# Side-chain requirements for a nanobody against a bacterial toxin

The site on this bacterial toxin mixes hydrophobic side chains with charged groups and exposed backbone, spread over strands, loops and a helical segment. A binder must cover the nonpolar surface while satisfying the polar groups from which it displaces water.

Target sequence: MEFEFDDAKSAANKIKHGISFDEAQAIWEDSAYLEIPAKTIDEPRNMIIGLIGNKHWSAVITYRDDRIRLISVRRSRIEEIELYESI

Starting nanobody: EVQLVESGGGLVQPGGSLTLSCAASGSSVSDYLMAWYRQAPGKKRELVAGIRNNGRTFYMDSVKGRFTISRDNAKNSVYLQMNSLRAEDTAVYYCAAIGVSEDYSLTEYWGQGTLVTVSS

Predicted complex (target, then binder):
């Protein structure tokens, strides 16, 4: 599994949400992560909900060929946690 | 916006089978994480099975090997094949379409439910 991202956006994400896109790649180590289609006008995107340690994170991604491009990552909202935990 | 209508519920004996159907209109089922939930009296609603937009499926532990979720994009429908039914499977079953809006908020659309009763 290969990842890509904009370094400046990763640094901004760390400041705003407390996680860089390098650190966020650990979401995909959660074998129970969820992938949910996101409504978009242009490029298809998905939301990934998963655990790093005991904390739930929600990532927005798009696929570029066989790479995953990280767009944003934040702590999961309550309803996202509830969905994740219902599985 | 998607509207969901479940059908196929009924009374069945232990060990029996039922097929639930969920017909969607207004949007394609392929644009959502489609799922079946159930709620028994006095219990909270629980996820039973789901199918992602890419076709991959997942199940709660107690139904693995007995239930199969499937999707027919041409008929814009999702199905739950339930085999080897048990009394504890008695519940109202709901079809749900789960997506993410442009502002990255979860959106959930629900059917009205179909009752499954497993009884001797």
């Amino acid at each position: 599994m290969e990842f890509e991202f904009d370094d400046a956006k990763s640094a901004a994400n760390k400041i705003k949400h407390g996680i860089s896109f390098d650190e966020a790649q650990a979401i995909w180590e959660d074998s129970a992560y969820l992938e949910i289609p996101a409504k978009t006008i242009d490029e298809p995107r998905n939301m990934i909900i998963g655990l790093i340690g005991n904390k739930h994170w929600s990532a927005v991604i798009t696929y570029r060929d066989d790479r995953i491009r990280l767009i944003s990552v934040r702590r999961s909202r309550i309803e996202e946690i509830e969905l994740y935990e219902s599985i | 916006e998607v509207q969901l209508v479940e059908s196929g519920g009924g009374l069945v004996q232990p060990g029996g089978s039922l097929t639930l159907s969920c017909a969607a209109s207004g949007s394609s089922v392929s644009d959502y994480l489609m799922a079946w939930y159930r709620q028994a009296p006095g219990k909270k609603r629980e996820l039973v099975a789901g199918i992602r937009n890419n076709g991959r499926t997942f199940y709660m532990d107690s139904v693995k090997g007995r239930f199969t979720i499937s999707r027919d994009n041409a008929k814009n429908s999702v199905y739950l094949q339930m085999n080897s039914l048990r009394a504890e499977d008695t519940a109202v079953y709901y079809c749900a379409a789960i997506g993410v809006s442009e502002d990255y908020s979860l959106t959930e659309y629900w059917g009205q439910g179909t009752l499954v009763t497993v009884s001797s």

All structures and binding changes here come from computational prediction, not from experiment. Numbering is sequential along each chain and follows no antibody scheme. Each variant is compared with the parent, the best design so far, and its mutations are carried forward only where stated.

## 1. E102F

The first mutation is E102F, and predicted binding holds. In CDR3, phenylalanine keeps the glutamate's contact with target Lys39 and adds Thr40, to no evident benefit.

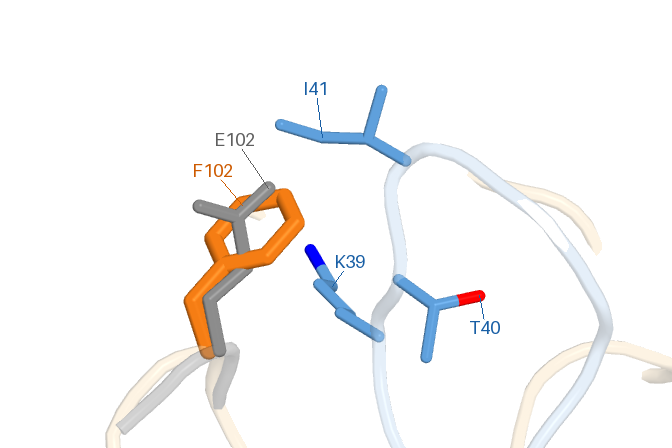
E102F beside target Lys39, Thr40 and Ile41, with the old side chain gray, the new orange and the target blue. Only one of the repeated predictions is pictured each time, with dashes for its possible hydrogen bonds; only those that persist from model to model count as bonds in the text.

## 2. L33I+N54H

Here L33I+N54H raises predicted binding. In CDR1, Ile33 rests against target Ile36, which leucine only grazed, while His54 in CDR2 gains a faint contact with target Glu35. Closer hydrophobic packing may contribute, but neither mutation is isolated. This variant becomes the parent.

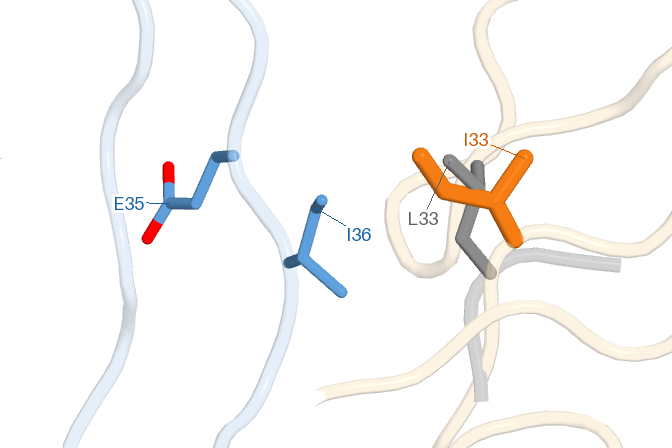
L33I beside target Glu35 and Ile36.

## 3. D31W+Y32E+G99M

With D31W+Y32E+G99M, modelled binding goes down sharply. Binder Asp31 and Gly99 previously skimmed target Pro37, and binder Tyr32 had no stable partner. The added bulk may crowd that strand, but the variant cannot be placed reliably enough to tell.

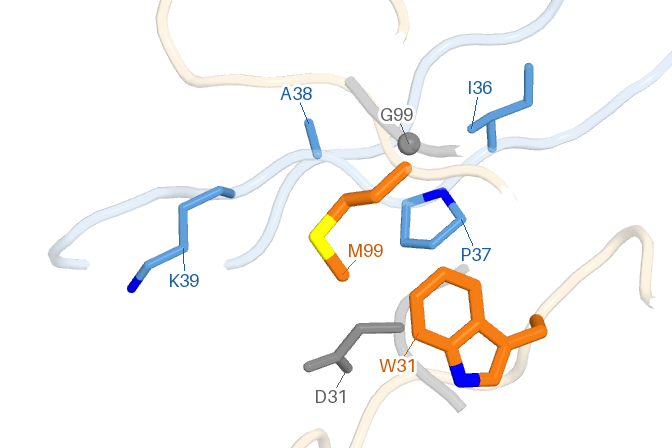
G99M and D31W beside target Ile36 through Lys39.

## 4. S101T

S101T is predicted to preserve the parent's affinity. Serine at this CDR3 position brushes target Lys39, and threonine adds only a glancing contact with target Ala38, suggesting a peripheral role.

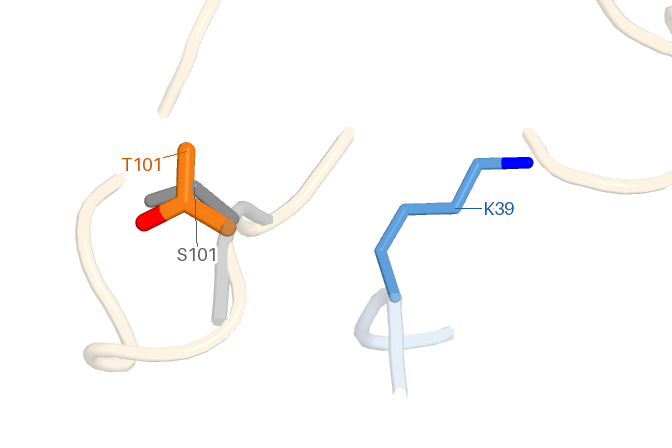
S101T beside target Lys39.

## 5. H54N+S101D+S105D

H54N+S101D+S105D leaves the computed interaction about as strong as before. Binder Asp105 replaces a hydrogen bond to target Arg77 with a salt bridge, while binder Asp101 stays peripheral and Asn54 loses touch with target Glu35. The cost of desolvating the new charges may offset their attraction.

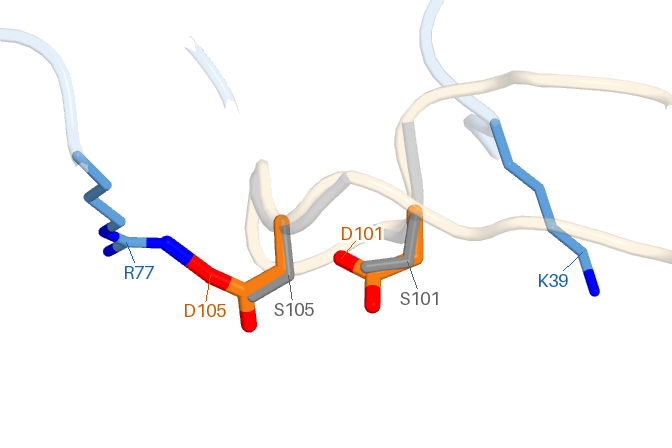
S105D and S101D with target Lys39 and Arg77.

## 6. Y104L

The predicted result of Y104L is poorer binding. In CDR3, tyrosine contacts target Ala38 and Val60 and hydrogen-bonds to Arg45 and, through its backbone, Arg74. Leucine, smaller and without a hydroxyl, retains only Val60, which plausibly explains the loss in this parent.

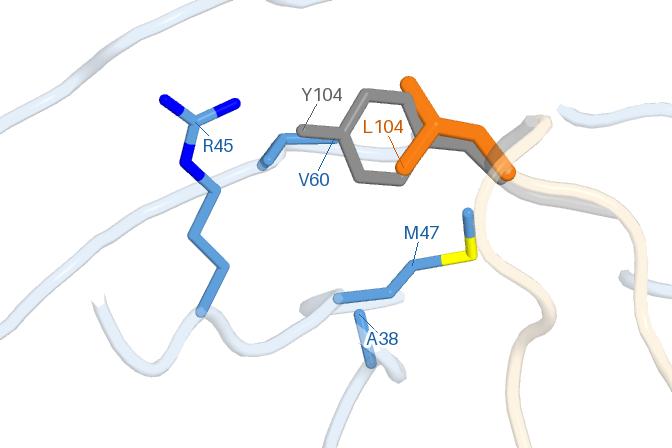
Y104L among target Ala38, Arg45, Met47 and Val60.

## 7. L106F

The next mutation is L106F, and predicted binding worsens greatly. This CDR3 leucine lies against the target's helical Glu79, Glu80 and Leu83. Phenylalanine yields no trustworthy bound arrangement, perhaps because a rigid ring fits that surface poorly.

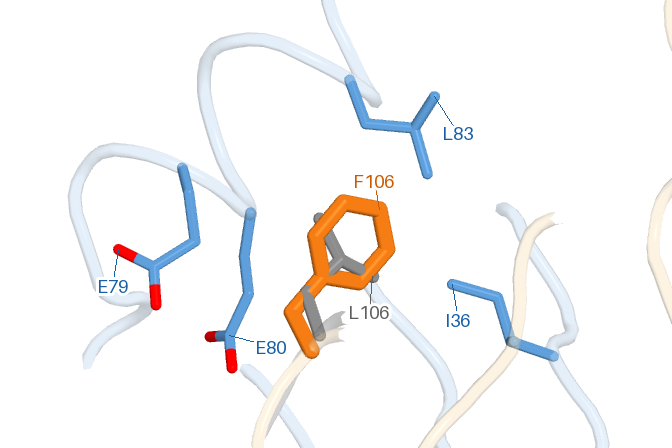
L106F among target Ile36, Glu79, Glu80 and Leu83.

## 8. Y104G

Here Y104G lowers predicted binding. Glycine keeps the backbone hydrogen bond to target Arg74 but surrenders the contacts with Ala38, Arg45 and Val60. Binder Ile33 also leaves target Ile36. In this parent, a restored backbone bond between binder Val100 and target Pro37 apparently cannot compensate.

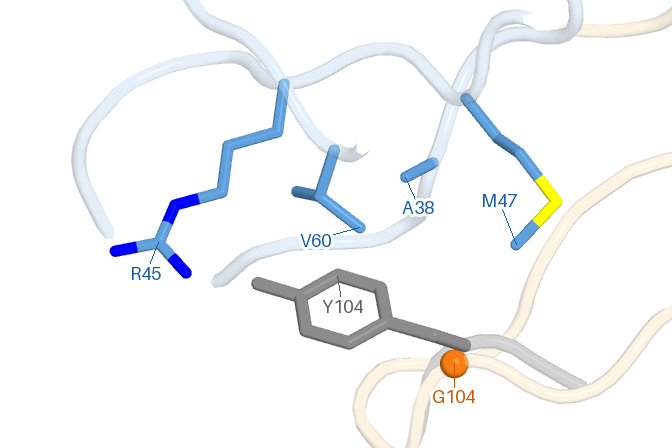
Y104G among target Ala38, Arg45, Met47 and Val60.

## 9. R52N

With R52N, modelled binding goes down. The CDR2 arginine hydrogen-bonds to the backbone of target Tyr33 and leans on Leu34. Asparagine makes no lasting contact, probably because it is too short.

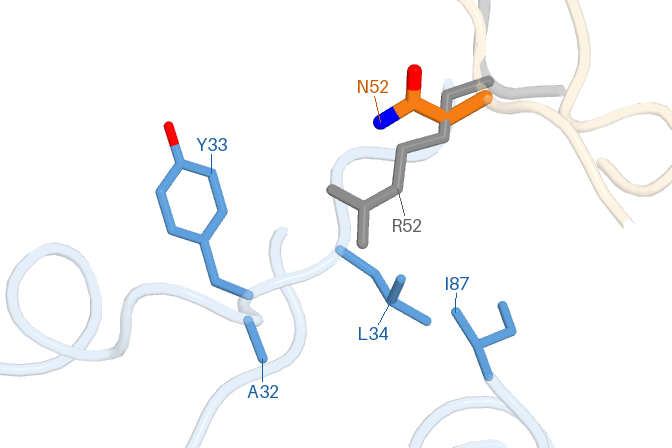
R52N near target Ala32, Tyr33, Leu34 and Ile87.

## 10. G99V

G99V is predicted to enhance affinity over the parent. Where glycine only skimmed the target, this CDR3 valine nestles against target Pro37, Ala38 and Lys39. Binder Val100 regains its backbone bond to target Pro37, and binder Leu106 reaches target Ile36. A β-branched residue plausibly fills space while favoring an extended backbone. This variant becomes the parent.

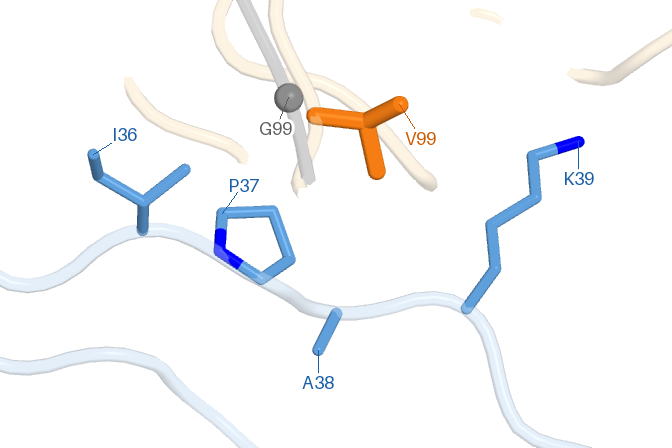
G99V beside target Ile36 through Lys39.

## 11. D31N+I33F+E102F

D31N+I33F+E102F greatly weakens the computed interaction. Binder Asn31 remains marginal, Phe33 keeps target Ile36 but loses Pro37, and binder Phe102 spreads across target Lys39 through Ile41. Elsewhere, binder Val99, Ser105 and Leu106 lose contact with target Pro37, Arg77 and Ile36, respectively. No single mutation can be blamed.

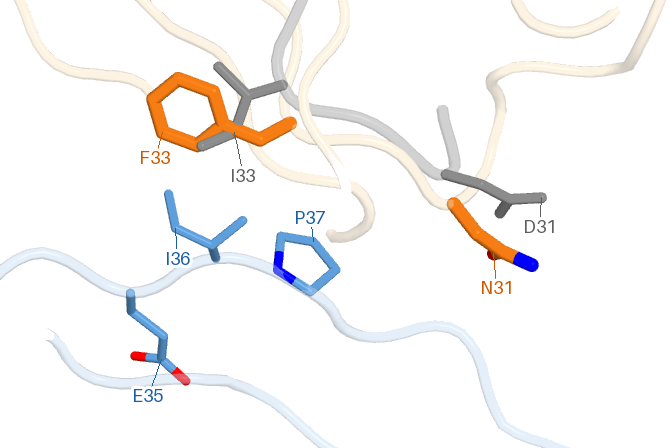
I33F and D31N beside target Glu35, Ile36 and Pro37.

## 12. I33F+F58Q+Y104G

The predicted result of I33F+F58Q+Y104G is greatly improved binding. Binder Phe33 covers target Leu34 and Ile36, giving up Pro37. In CDR2, Gln58 trades packing against target Ile87 for a hydrogen bond to the target's Tyr33 backbone. Binder Gly104 abandons the tyrosine's contacts and bonds through its backbone to target Arg77. Binder Arg52 now engages the side chain of target Tyr33, and framework Lys44 bonds to the backbone of target Glu85.

Since Y104G alone was unfavorable earlier, its effect seems to depend on its surroundings, and the combination may let the nanobody settle differently. This variant becomes the parent.

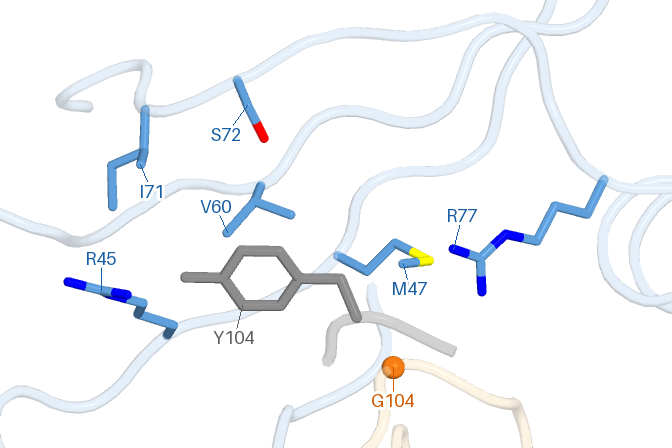
Y104G among target Arg45, Met47, Val60 and Arg77.

## 13. D31N+E102F

The next variant is D31N+E102F, and predicted binding worsens. Binder Asn31 still only grazes target Pro37, while binder Phe102 adds target Thr40 and Ile41. The cost may lie in CDR2, where Asn53 loses its hydrogen bond to target Asn46 and His54 its packing against target Glu35.

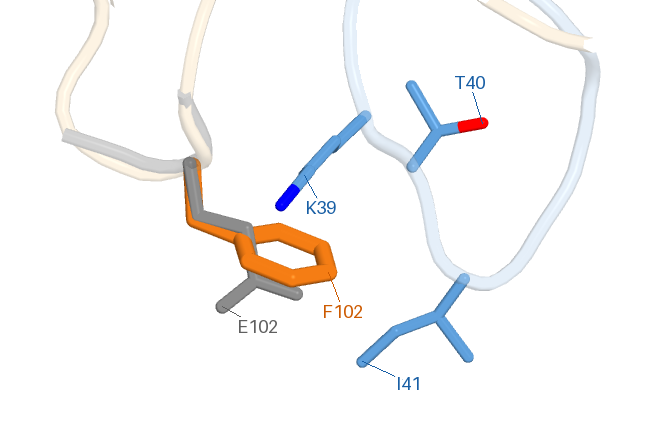
E102F beside target Lys39, Thr40 and Ile41.

## 14. S30T+E102F

Here S30T+E102F keeps predicted binding steady. Neither serine nor threonine at this CDR1 position engages the target consistently, and binder Phe102 again adds target Thr40 without advantage.

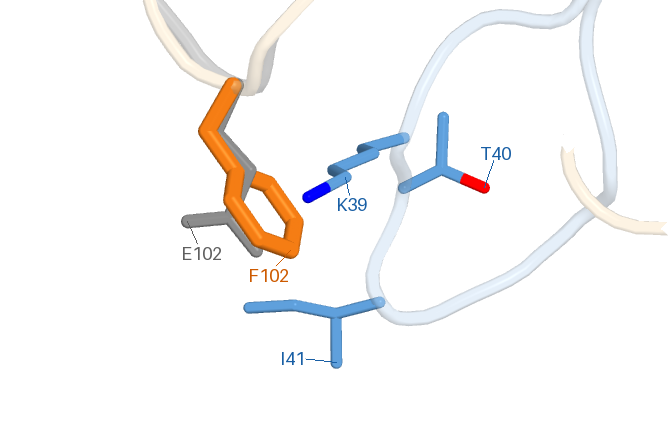
E102F near target Lys39, Thr40 and Ile41.

## 15. E102F

With E102F alone, modelled binding stays level. The ring extends from target Lys39 to Thr40 and Ile41, while binder Leu106 loses a backbone bond to target Glu79. This neutrality implicates D31N in the decline of variant 13, at least alongside Phe102.

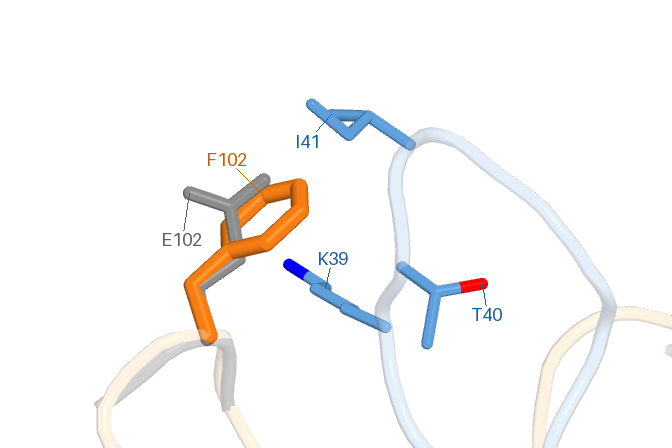
E102F with target Lys39, Thr40 and Ile41.

## 16. Q58F+V100A

Q58F+V100A is predicted to reduce affinity far below the parent's. Binder Phe58 exchanges its hydrogen bond for contacts with target Leu34 and Ile87. Binder Ala100 keeps its backbone pairing and target Met47, but no longer reaches Ile36 or Ala38. Binder Lys44 and Arg52 also lose hydrogen bonds. Either mutation, or both, could be responsible.

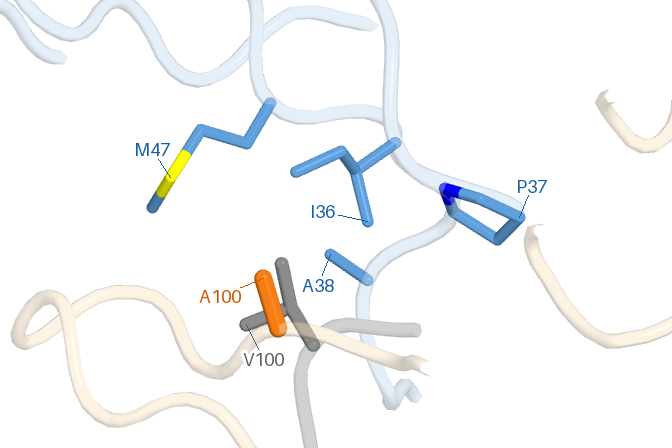
V100A among target Ile36, Pro37, Ala38 and Met47.

## 17. D31N+S101G+E102F

D31N+S101G+E102F severely weakens the computed interaction. Local contacts change little, but binder Phe33, Lys44 and Asn53 lose their interactions with target Leu34, Glu85 and Asn46, respectively. The fall exceeds that of variant 13, suggesting that glycine at 101 loosens CDR3 in this combination.

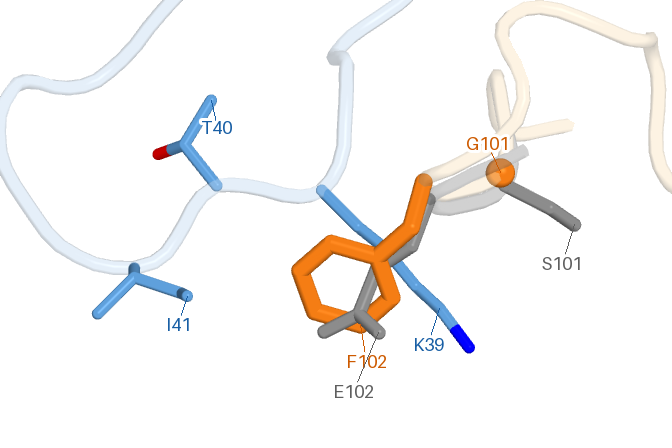
E102F and S101G beside target Lys39, Thr40 and Ile41.

## 18. F33L+G104Y

The predicted result of F33L+G104Y is much poorer binding. Binder Tyr104 recovers target Arg45, Val60 and Arg74, but binder Leu33 merely skims target Ile36 and Pro37. Binder Lys44 releases target Glu85, and binder Arg52 returns from the side chain of target Tyr33 to its backbone. Gln58 therefore seems unable to sustain the parent's arrangement once both positions revert.

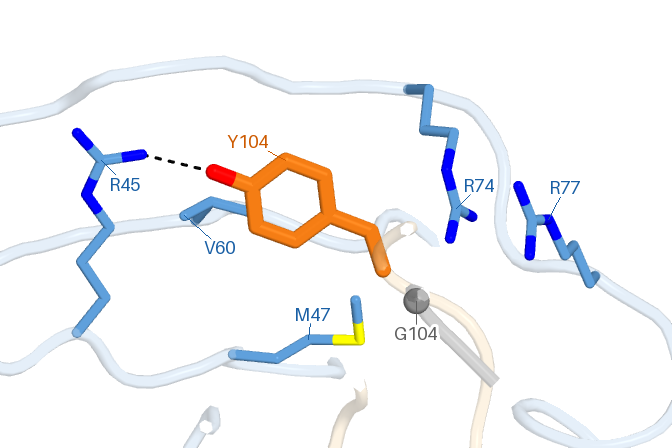
G104Y among target Arg45, Val60, Arg74 and Arg77.

## The final design and what the target favors

The best design is variant 12, which carries L33F+N54H+F58Q+G99V+Y104G relative to the start. It is predicted to bind far better than the starting nanobody, with a confidently modelled interface.

Final sequence: EVQLVESGGGLVQPGGSLTLSCAASGSSVSDYFMAWYRQAPGKKRELVAGIRNHGRTQYMDSVKGRFTISRDNAKNSVYLQMNSLRAEDTAVYYCAAIVVSEDGSLTEYWGQGTLVTVSS

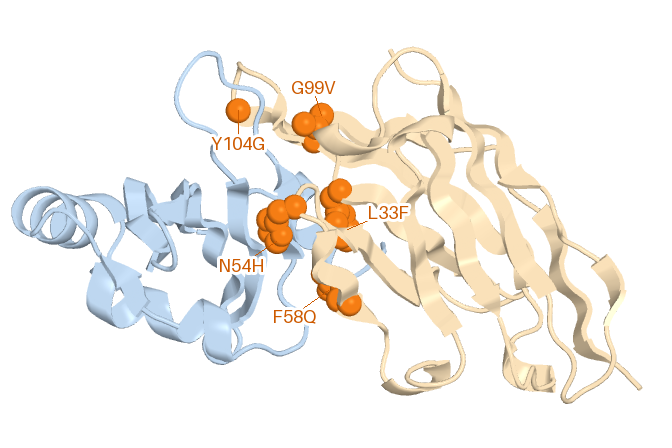
The final complex, with the target pale blue, the binder pale orange and side chains that differ from the start as orange spheres.

The predictions favor a compact aliphatic core in CDR3. Val99 and Val100 lie along the target's Ile36 to Lys39 segment, with Val100 pairing backbone to backbone, while binder Ile98 and Leu106 meet the target helix at Leu83.

Around this core, they favor polar groups with sufficient reach. Binder Arg52 engages target Tyr33 and forms a salt bridge with Glu35, while binder Lys44, Asn53, His54 and Gln58 hydrogen-bond to target Glu85, Asn46, Glu35 and Tyr33, respectively. Binder Phe33, Gln58 and Gly104 are favored as a set; in an earlier parent, tyrosine serves better at 104.

The predictions discourage shortening binder Arg52, placing phenylalanine at 106, and the combinations tried that replace Asp31 or trim Val100. Extra aromatic contact at 102 brings no expected gain, so a larger contact surface is not in itself an improvement.